The target was a post-transcriptional regulator from Bacillales, or possibly one domain of it. Its site was a helical surface where hydrophobic side chains lay among polar and charged ones.

Target sequence: MEMNDISRQIEELCNSKAEEFALMGYEHITGKSIWECVSENYNENELPPLHQIVNDILTLKVTTYMNWMMVKVYKSTI

Starting minibinder, 82 residues: MSEEAEKLLEEAKKELDEEIKEVKASGGKPKRKKLKIVKLIYRVFGKYLNKAEETLKDPEDKEEFYDKVSKFVLQLISELRQ

Co-folded model of the target and the binder:
């Protein structure tokens, strides 16, 4: 499996999570924003193992995401 | 990867394929079925990560198993979204 295919598939998994949140009534969330949330604490130069990334996306709760978004918005207005 | 790890990987793939087939055969709206499939993927993925941690002793076997099952899950999600 090529690296470009993995990156695209991770993007698709993030899109799937965004759709899950949309079904819960949290609209306007993008897969890109999901990735930003999940990856915030990852090492910029060294991603964790693939299974950790997949698990982190699959287990992300909407409340965790919404709290992250609120903090991000607050920081951008200061 | 050892024969033990390969057998565990095939068990994981088979369980995922079988449960997905059951959801696709069930009634319900397409969006609801996609959500059910994603949730079963999460449950089975976690189950087999735990089984590999408990049963595979060689760290290289565990790492290779984790990588391969993760790639399989990513492929399933990609296919689901086509």
């Amino acid at each position: 499996m090529e690296m470009n295919d993995i990156s695209r598939q991770i993007e698709e998994l993030c899109n799937s999570k965004a759709e899950e949140f949309a079904l819960m009534g949290y609209e306007h969330i993008t897969g890109k924003s999901i990735w930003e949330c999940v990856s915030e604490n990852y090492n910029e130069n060294e991603l964790p193992p693939l299974h950790q990334i997949v698990n982190d996306i699959l287990t992300l709760k909407v409340t965790t995401y919404m709290n992250w978004m609120m903090v991000k918005v607050y920081k951008s207005t200061i | 990867m050892s024969e033990e790890a390969e057998k565990l990987l095939e068990e994981a793939k088979k369980e995922l394929d079988e449960e997905i087939k059951e959801v696709k055969a069930s009634g319900g709206k397409p969006k609801r079925k996609k959500l059910k499939i994603v949730k079963l993927i999460y449950r089975v993925f976690g189950k087999y990560l735990n089984k590999a941690e408990e049963t595979l002793k060689d760290p290289e076997d565990k790492e290779e198993f984790y990588d391969k099952v993760s790639k399989f899950v990513l492929q399933l999600i990609s296919e689901l979204r086509q």

Every structure and outcome described here was computed, and none came from a binding measurement.

At the start, binder helix 3 placed L74 among target I6, Q9, I10, L13, L50 and V54, while binder R81 formed salt bridges with target E12 and E19. On binder helix 2, L35 lay against target E20 and L23, and binder Y42 and F45 covered a patch running from target H51 to T59. Each variant was made from, and compared with, the best binder so far, called the template. All edits were to the binder.

L74→M with I77→V was predicted to be strongly unfavorable. M74 kept target Q9, L50 and V54 but lost I6, I10 and L13, whereas V77 still met target L13. Flexible methionine may have filled this hydrophobic pocket less well than branched leucine, although the smaller valine could have contributed.

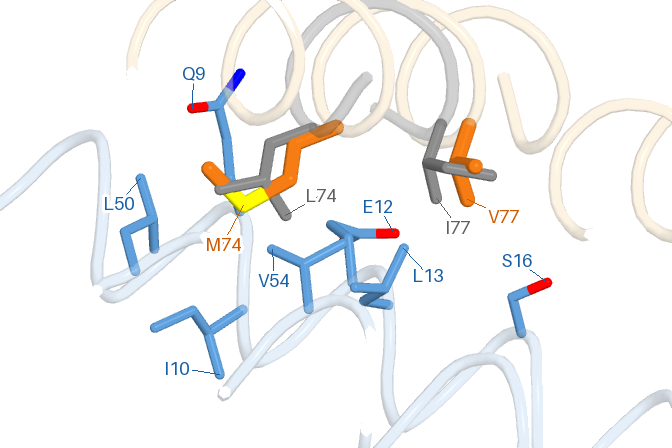
L74→M and I77→V near target I10, L13, L50 and V54, with old side chains in gray, new ones in orange and target residues in blue. Only one of the repeated predictions is pictured each time, with dashes for its possible hydrogen bonds; only those that persist from model to model count as bonds in the text.

The edits F45→D, Y66→F and L74→K seemed to hurt predicted binding badly, and the binder could not be placed reliably. Binder F45 and L74 had both covered target V54, with binder Y66 against target H51. Bringing charges to largely nonpolar surfaces was a likely cause, since charged groups are costly to strip of water.

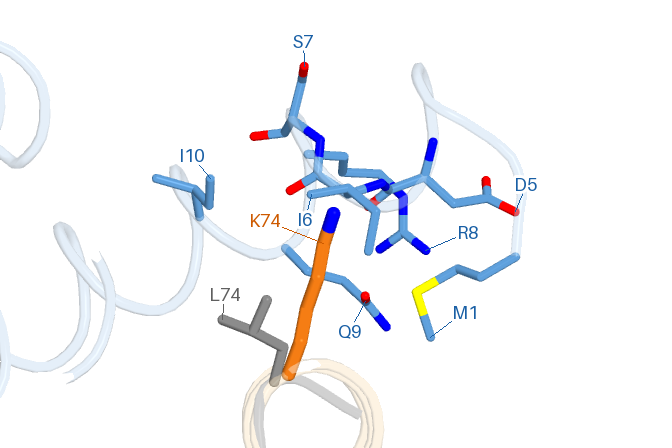
L74→K, with the variant laid onto the earlier pose, near target I6, Q9 and I10.

For S78→K with R81→L, the prediction was greatly reduced binding. No dependable pose emerged. Binder S78 had only grazed the target, but R81 had paired with target E12 and E19 and hydrogen-bonded to the E12 backbone. A leucine side chain can do neither, which may explain part of the loss.

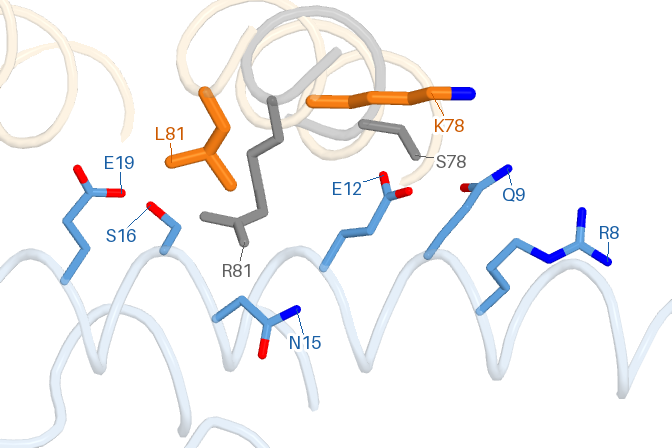
R81→L and S78→K beside target Q9, E12, N15 and E19.

Under L74→F and R81→N, modelled binding was far worse, with no settled position on the target. Phenylalanine may have been too bulky for the pocket between target I10 and V54, and asparagine was short and uncharged where arginine had reached target E19.

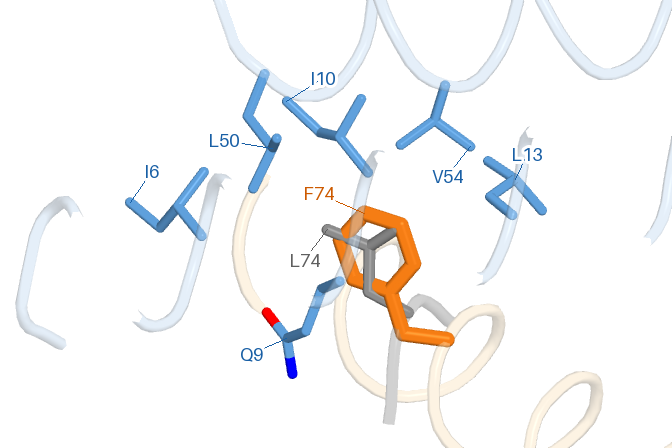
L74→F among target I6, Q9, I10, L13, L50 and V54.

R32→M, L35→Y and Y66→Q were together computed to be favorable, and this variant became the template. Y35 lay against target E20 and L23 as leucine had, Q66 kept target H51, and binder position 32 still had no lasting contact. Binder L49 gained target H51, while binder R81 lost target S16. Tyrosine may have covered its patch more broadly, but such similar contacts did not explain the gain.

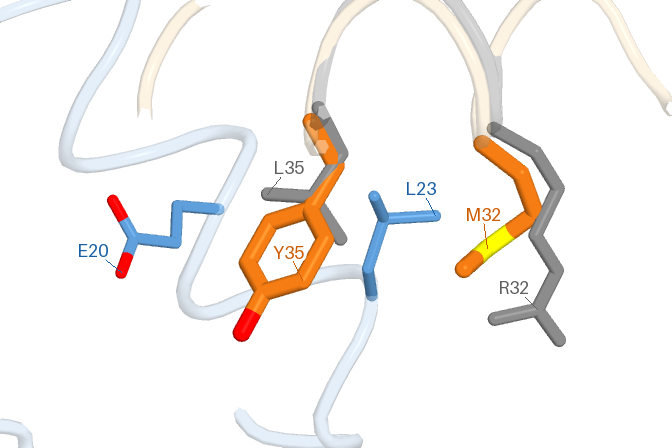
L35→Y and R32→M, shown with target E20 and L23.

The combination of Y42→F, D67→P and S78→Q appeared to do great harm to predicted binding. The binder shifted: residue 42 left target T59 and met L13, S16, K17, E20 and I57 as well as L58. P67 touched target H51, binder F45 lost it, and Q78 only brushed target E12. Proline may have disturbed helix 3, since it lacks the backbone hydrogen that helices use for bonding.

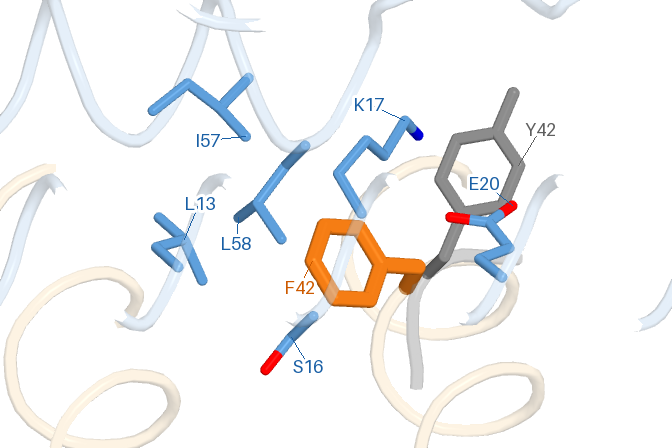
Y42→F, with the old binder laid onto the new pose, near target L13, K17, E20 and L58.

With F45→A, L49→M and K71→R, the predicted call was reduced binding. A45 gave up target H51, V54 and N55, M49 lost target H51, and R71 kept target L50 but not I6. A new hydrogen bond from binder E63 to target H51 apparently did not make up for the thinner packing.

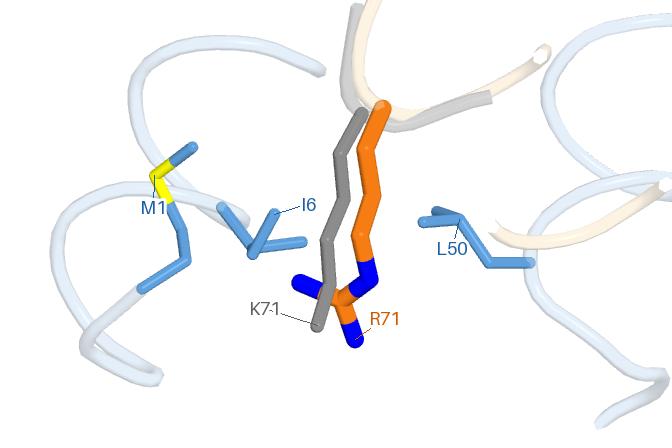
K71→R beside target M1, I6 and L50.

Under K34→R, F45→H and D67→Y, predicted binding was better, and all three edits entered the template. Binder D67 had scarcely reached target L50, whereas Y67 rested against target I6 and L50 and hydrogen-bonded to target E2. H45 met target V54, N55 and L58, and R34 made no stable contact. Tyrosine plausibly suited a nonpolar patch with an acid at its edge, though its effect was not isolated.

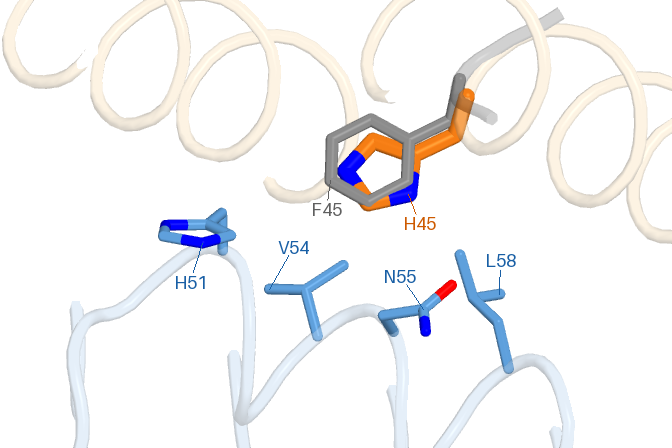
F45→H beside target H51, V54, N55 and L58.

K39→H, L49→T and Y67→R came out as highly unfavorable in the prediction, leaving the pose uncertain. In the template, binder K39 had paired with target E20, binder L49 had met target H51, and binder Y67 had covered target I6 and L50. A weaker charge pair, a shorter side chain and a lost aromatic ring could all have played a part.

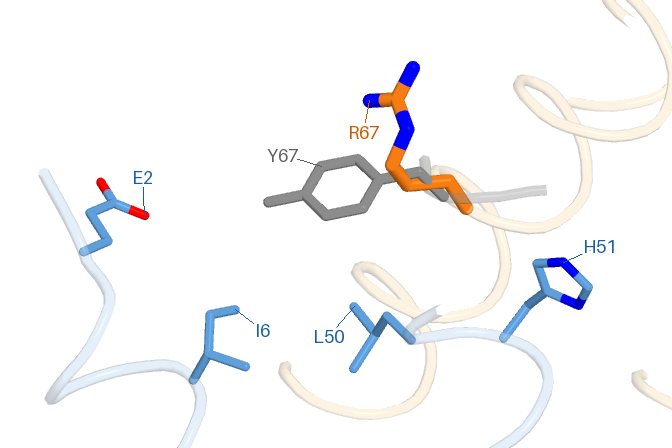
Y67→R near target E2, I6, L50 and H51.

The K31→R, V38→I and Y67→Q edits seemed to hurt modelled binding severely. R31 made fuller contact with target L23, and I38 remained marginal. Q67, however, lost target E2 and I6 and only skimmed L50. This pointed to the missing tyrosine as the main cost, as glutamine offers much less nonpolar surface.

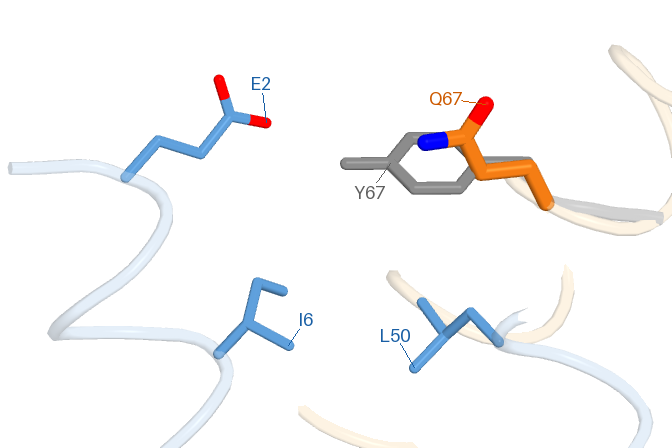
Y67→Q beside target E2, I6 and L50.

The variant carrying Y35→R, K71→R and L74→E was predicted to bind far more weakly. It had no trustworthy pose. Binder Y35 had covered target E20 and L23, and binder K71 had been peripheral. The likeliest problem was an acid in place of the leucine enclosed by target I10, L13, L50 and V54, none of which could balance its charge.

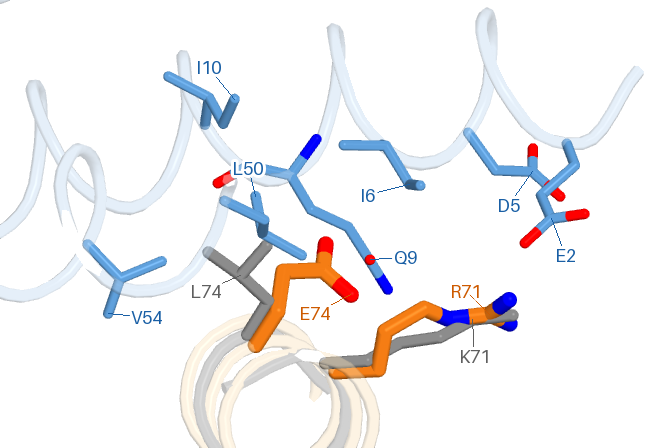
L74→E and K71→R, with the variant laid onto the earlier pose, near target E2, I10, L50 and V54.

With K39→E and R81→M, computed binding was worse. E39 lost the salt bridge to target E20. M81 still touched target N15 and S16, but no longer met E12 or paired with E19. Removing two positive charges and adding a negative one probably matched this acidic stretch poorly.

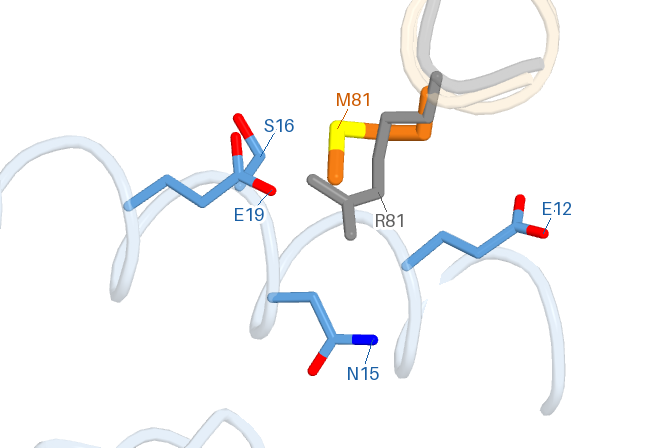
R81→M beside target E12, N15, S16 and E19.

V38→L, Q66→A and Q75→K had essentially no predicted effect and were not kept. L38 made firmer contact with target S16 and E20, A66 still touched target H51, and K75 lost glutamine's hydrogen bond to target Q9. Elsewhere, binder I41 gained target L58 and binder Y67 lost target I6. These changes may have cancelled, or each may have mattered little.

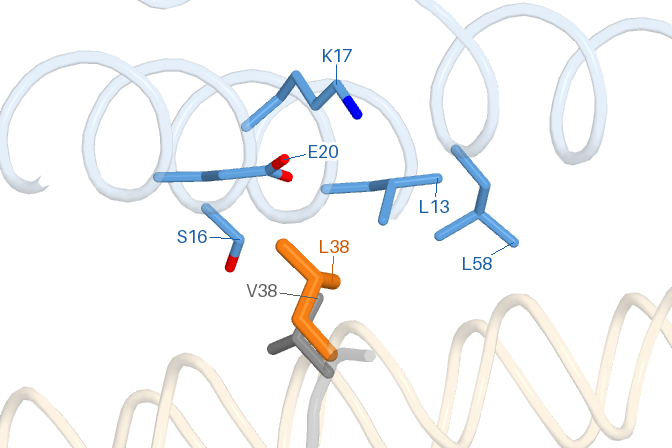
V38→L near target S16, K17 and E20.

Combining L49→M, I77→V and R81→K seemed to hurt predicted binding. M49 and V77 retained target H51 and L13, respectively. K81 preserved the salt bridge to target E19 but lost the packing against E12, N15 and S16, and binder Y67 slipped off target I6. Positive charge alone may therefore have been a poor substitute for arginine's longer, broader side chain.

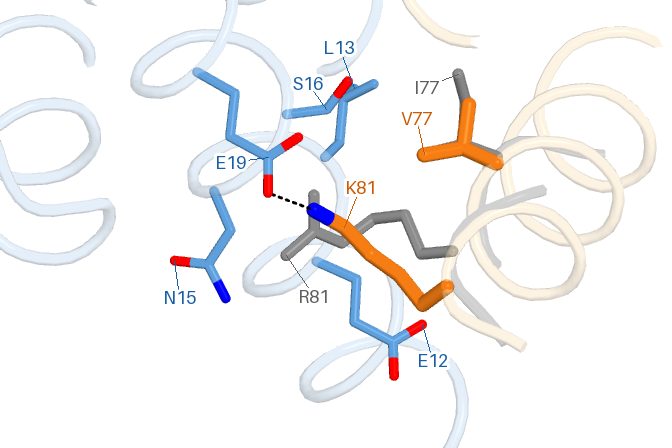
R81→K and I77→V beside target E12, L13, N15, S16 and E19.

For I77→T, S78→D and R81→S, the computed result was sharply reduced binding. T77 kept target L13, and D78 exchanged a hydrogen bond to target E12 for a salt bridge with target R8 and contact with Q9. S81 retained only a glancing touch on target E12. The new charge pair apparently could not offset losing arginine and setting a polar residue against target L13.

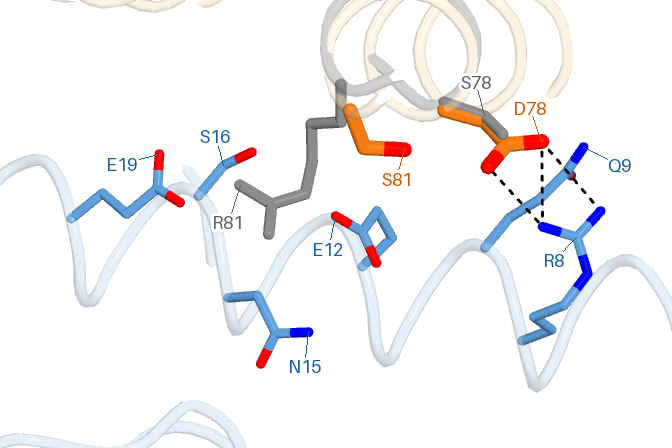
R81→S and S78→D near target R8, Q9, E12 and E19.

Under Y67→F, V73→I and S78→K, binding was expected to be worse. F67 still covered target I6 and L50 but had no hydroxyl for target E2. K78 lost serine's hydrogen bond to target E12, and I73 stayed at the fringe of target V54. The two lost hydrogen bonds may have outweighed a new salt bridge between binder K71 and target D5.

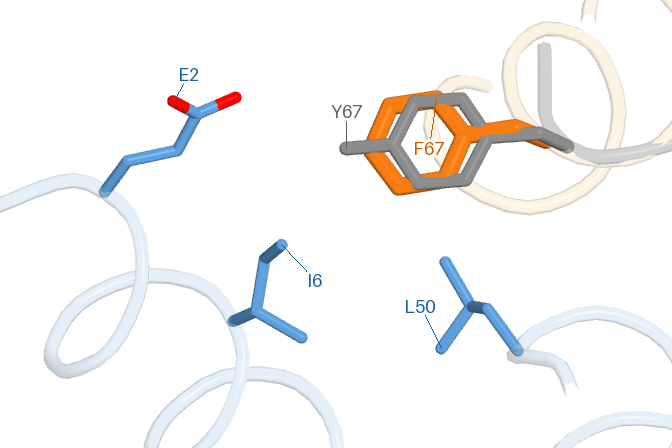
Y67→F beside target E2, I6 and L50.

K7→A with Y42→T was predicted to be favorable, and both edits joined the template. Binder position 7, on helix 1, had no persistent target contact before or after. T42 met target L58 and T59, where the preceding template's tyrosine had met only L58. A compact side chain may have fitted better here, although an indirect effect of A7 could not be excluded.

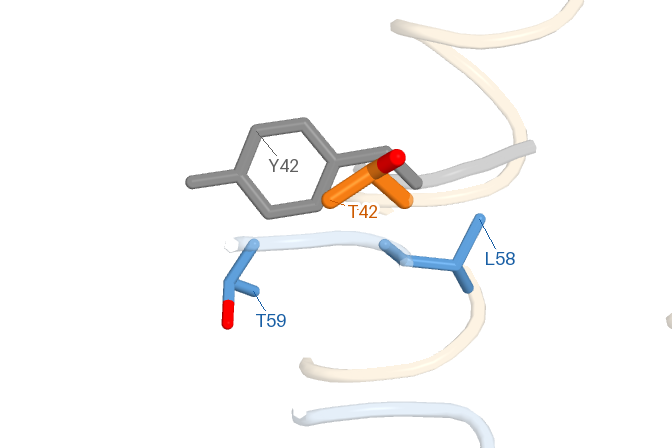
Y42→T beside target L58 and T59.

The edits R34→Y, K39→R and Q75→Y seemed to do next to nothing for predicted binding, so the template stood. Y34 gained a hydrogen bond to target S16, and Y75 touched target Q9 only lightly, as before. R39 lost the salt bridge to target E20, but also escaped the like charge of target K17. The trade may have been roughly even.

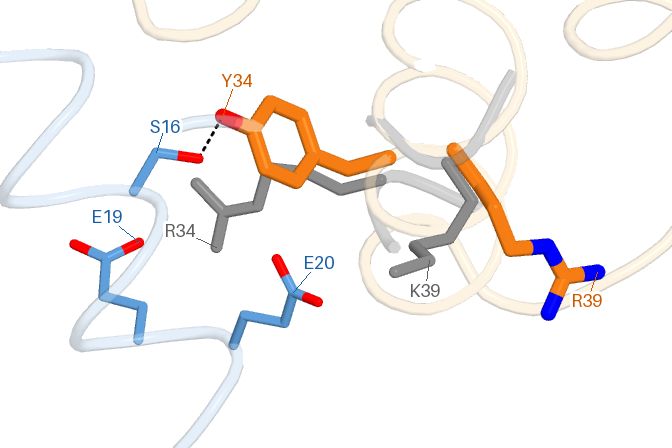
R34→Y and K39→R near target S16, E19 and E20.

For R34→K, L74→E and R81→Q, the prediction was a large drop in binding, and no reliable arrangement was found. Binder R34 had made no lasting contact, so the other edits were the likelier causes. One put an acid where leucine had filled the target's hydrophobic pocket, and the other removed the positive partner of target E19.

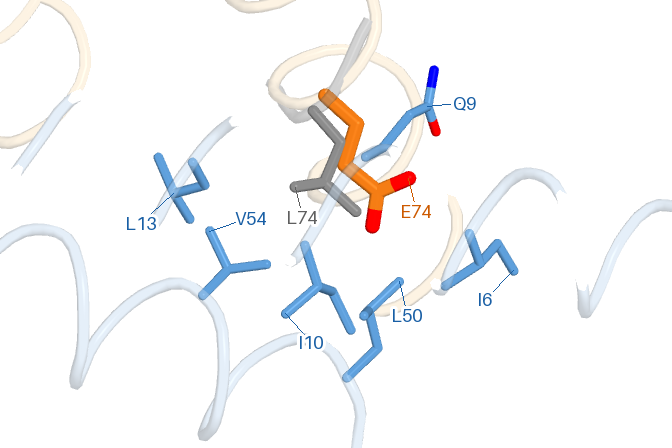
L74→E, with the variant laid onto the earlier pose, among target I10, L13, L50 and V54.

The best design overall was the template that emerged from K7→A and Y42→T. It also carried R32→M, K34→R, L35→Y, F45→H, Y66→Q and D67→Y. It was predicted to bind far better than the starting design, and its interface was modelled with confidence.

Final sequence: MSEEAEALLEEAKKELDEEIKEVKASGGKPKMKRYKIVKLITRVHGKYLNKAEETLKDPEDKEEFQYKVSKFVLQLISELRQ

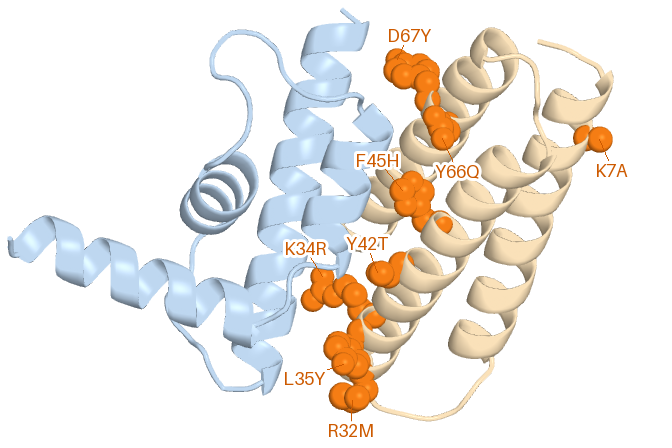
The whole final complex, with the target in pale blue, the binder in pale orange and side chains that differ from the start as orange spheres.

Because every variant combined edits, the preferences at single positions remained inferences. On binder helix 3, the predictions favored leucine at 74 for the pocket formed by target Q9, I10, L13, L50 and V54. They also favored arginine at 81, which both packed against target E12 and N15 and paired with E19, and tyrosine at 67, with a ring for target I6 and L50 and a hydroxyl for E2. Around these anchors, small binder S70 sat against target L50, H51 and V54, hydrophobic binder I77 covered target L13, and binder S78 hydrogen-bonded to target E12.

On binder helix 2, the favored set was aromatic Y35 against target E20 and L23, compact T42 against target L58 and T59, the H45 ring over target V54, N55 and L58, and nonpolar L49 against target H51. Binder positions 34, 38, 66 and 75 appeared more tolerant, and the salt bridge from binder K39 could be lost without net cost in one combination. The predictions went against variants that replaced binder L74, whether with a charged or another hydrophobic residue, or that gave up binder R81 or Y67. They also disfavored those with proline at 67, alanine or aspartate at 45, a smaller residue at 77, or an acid at 39 opposite target E20.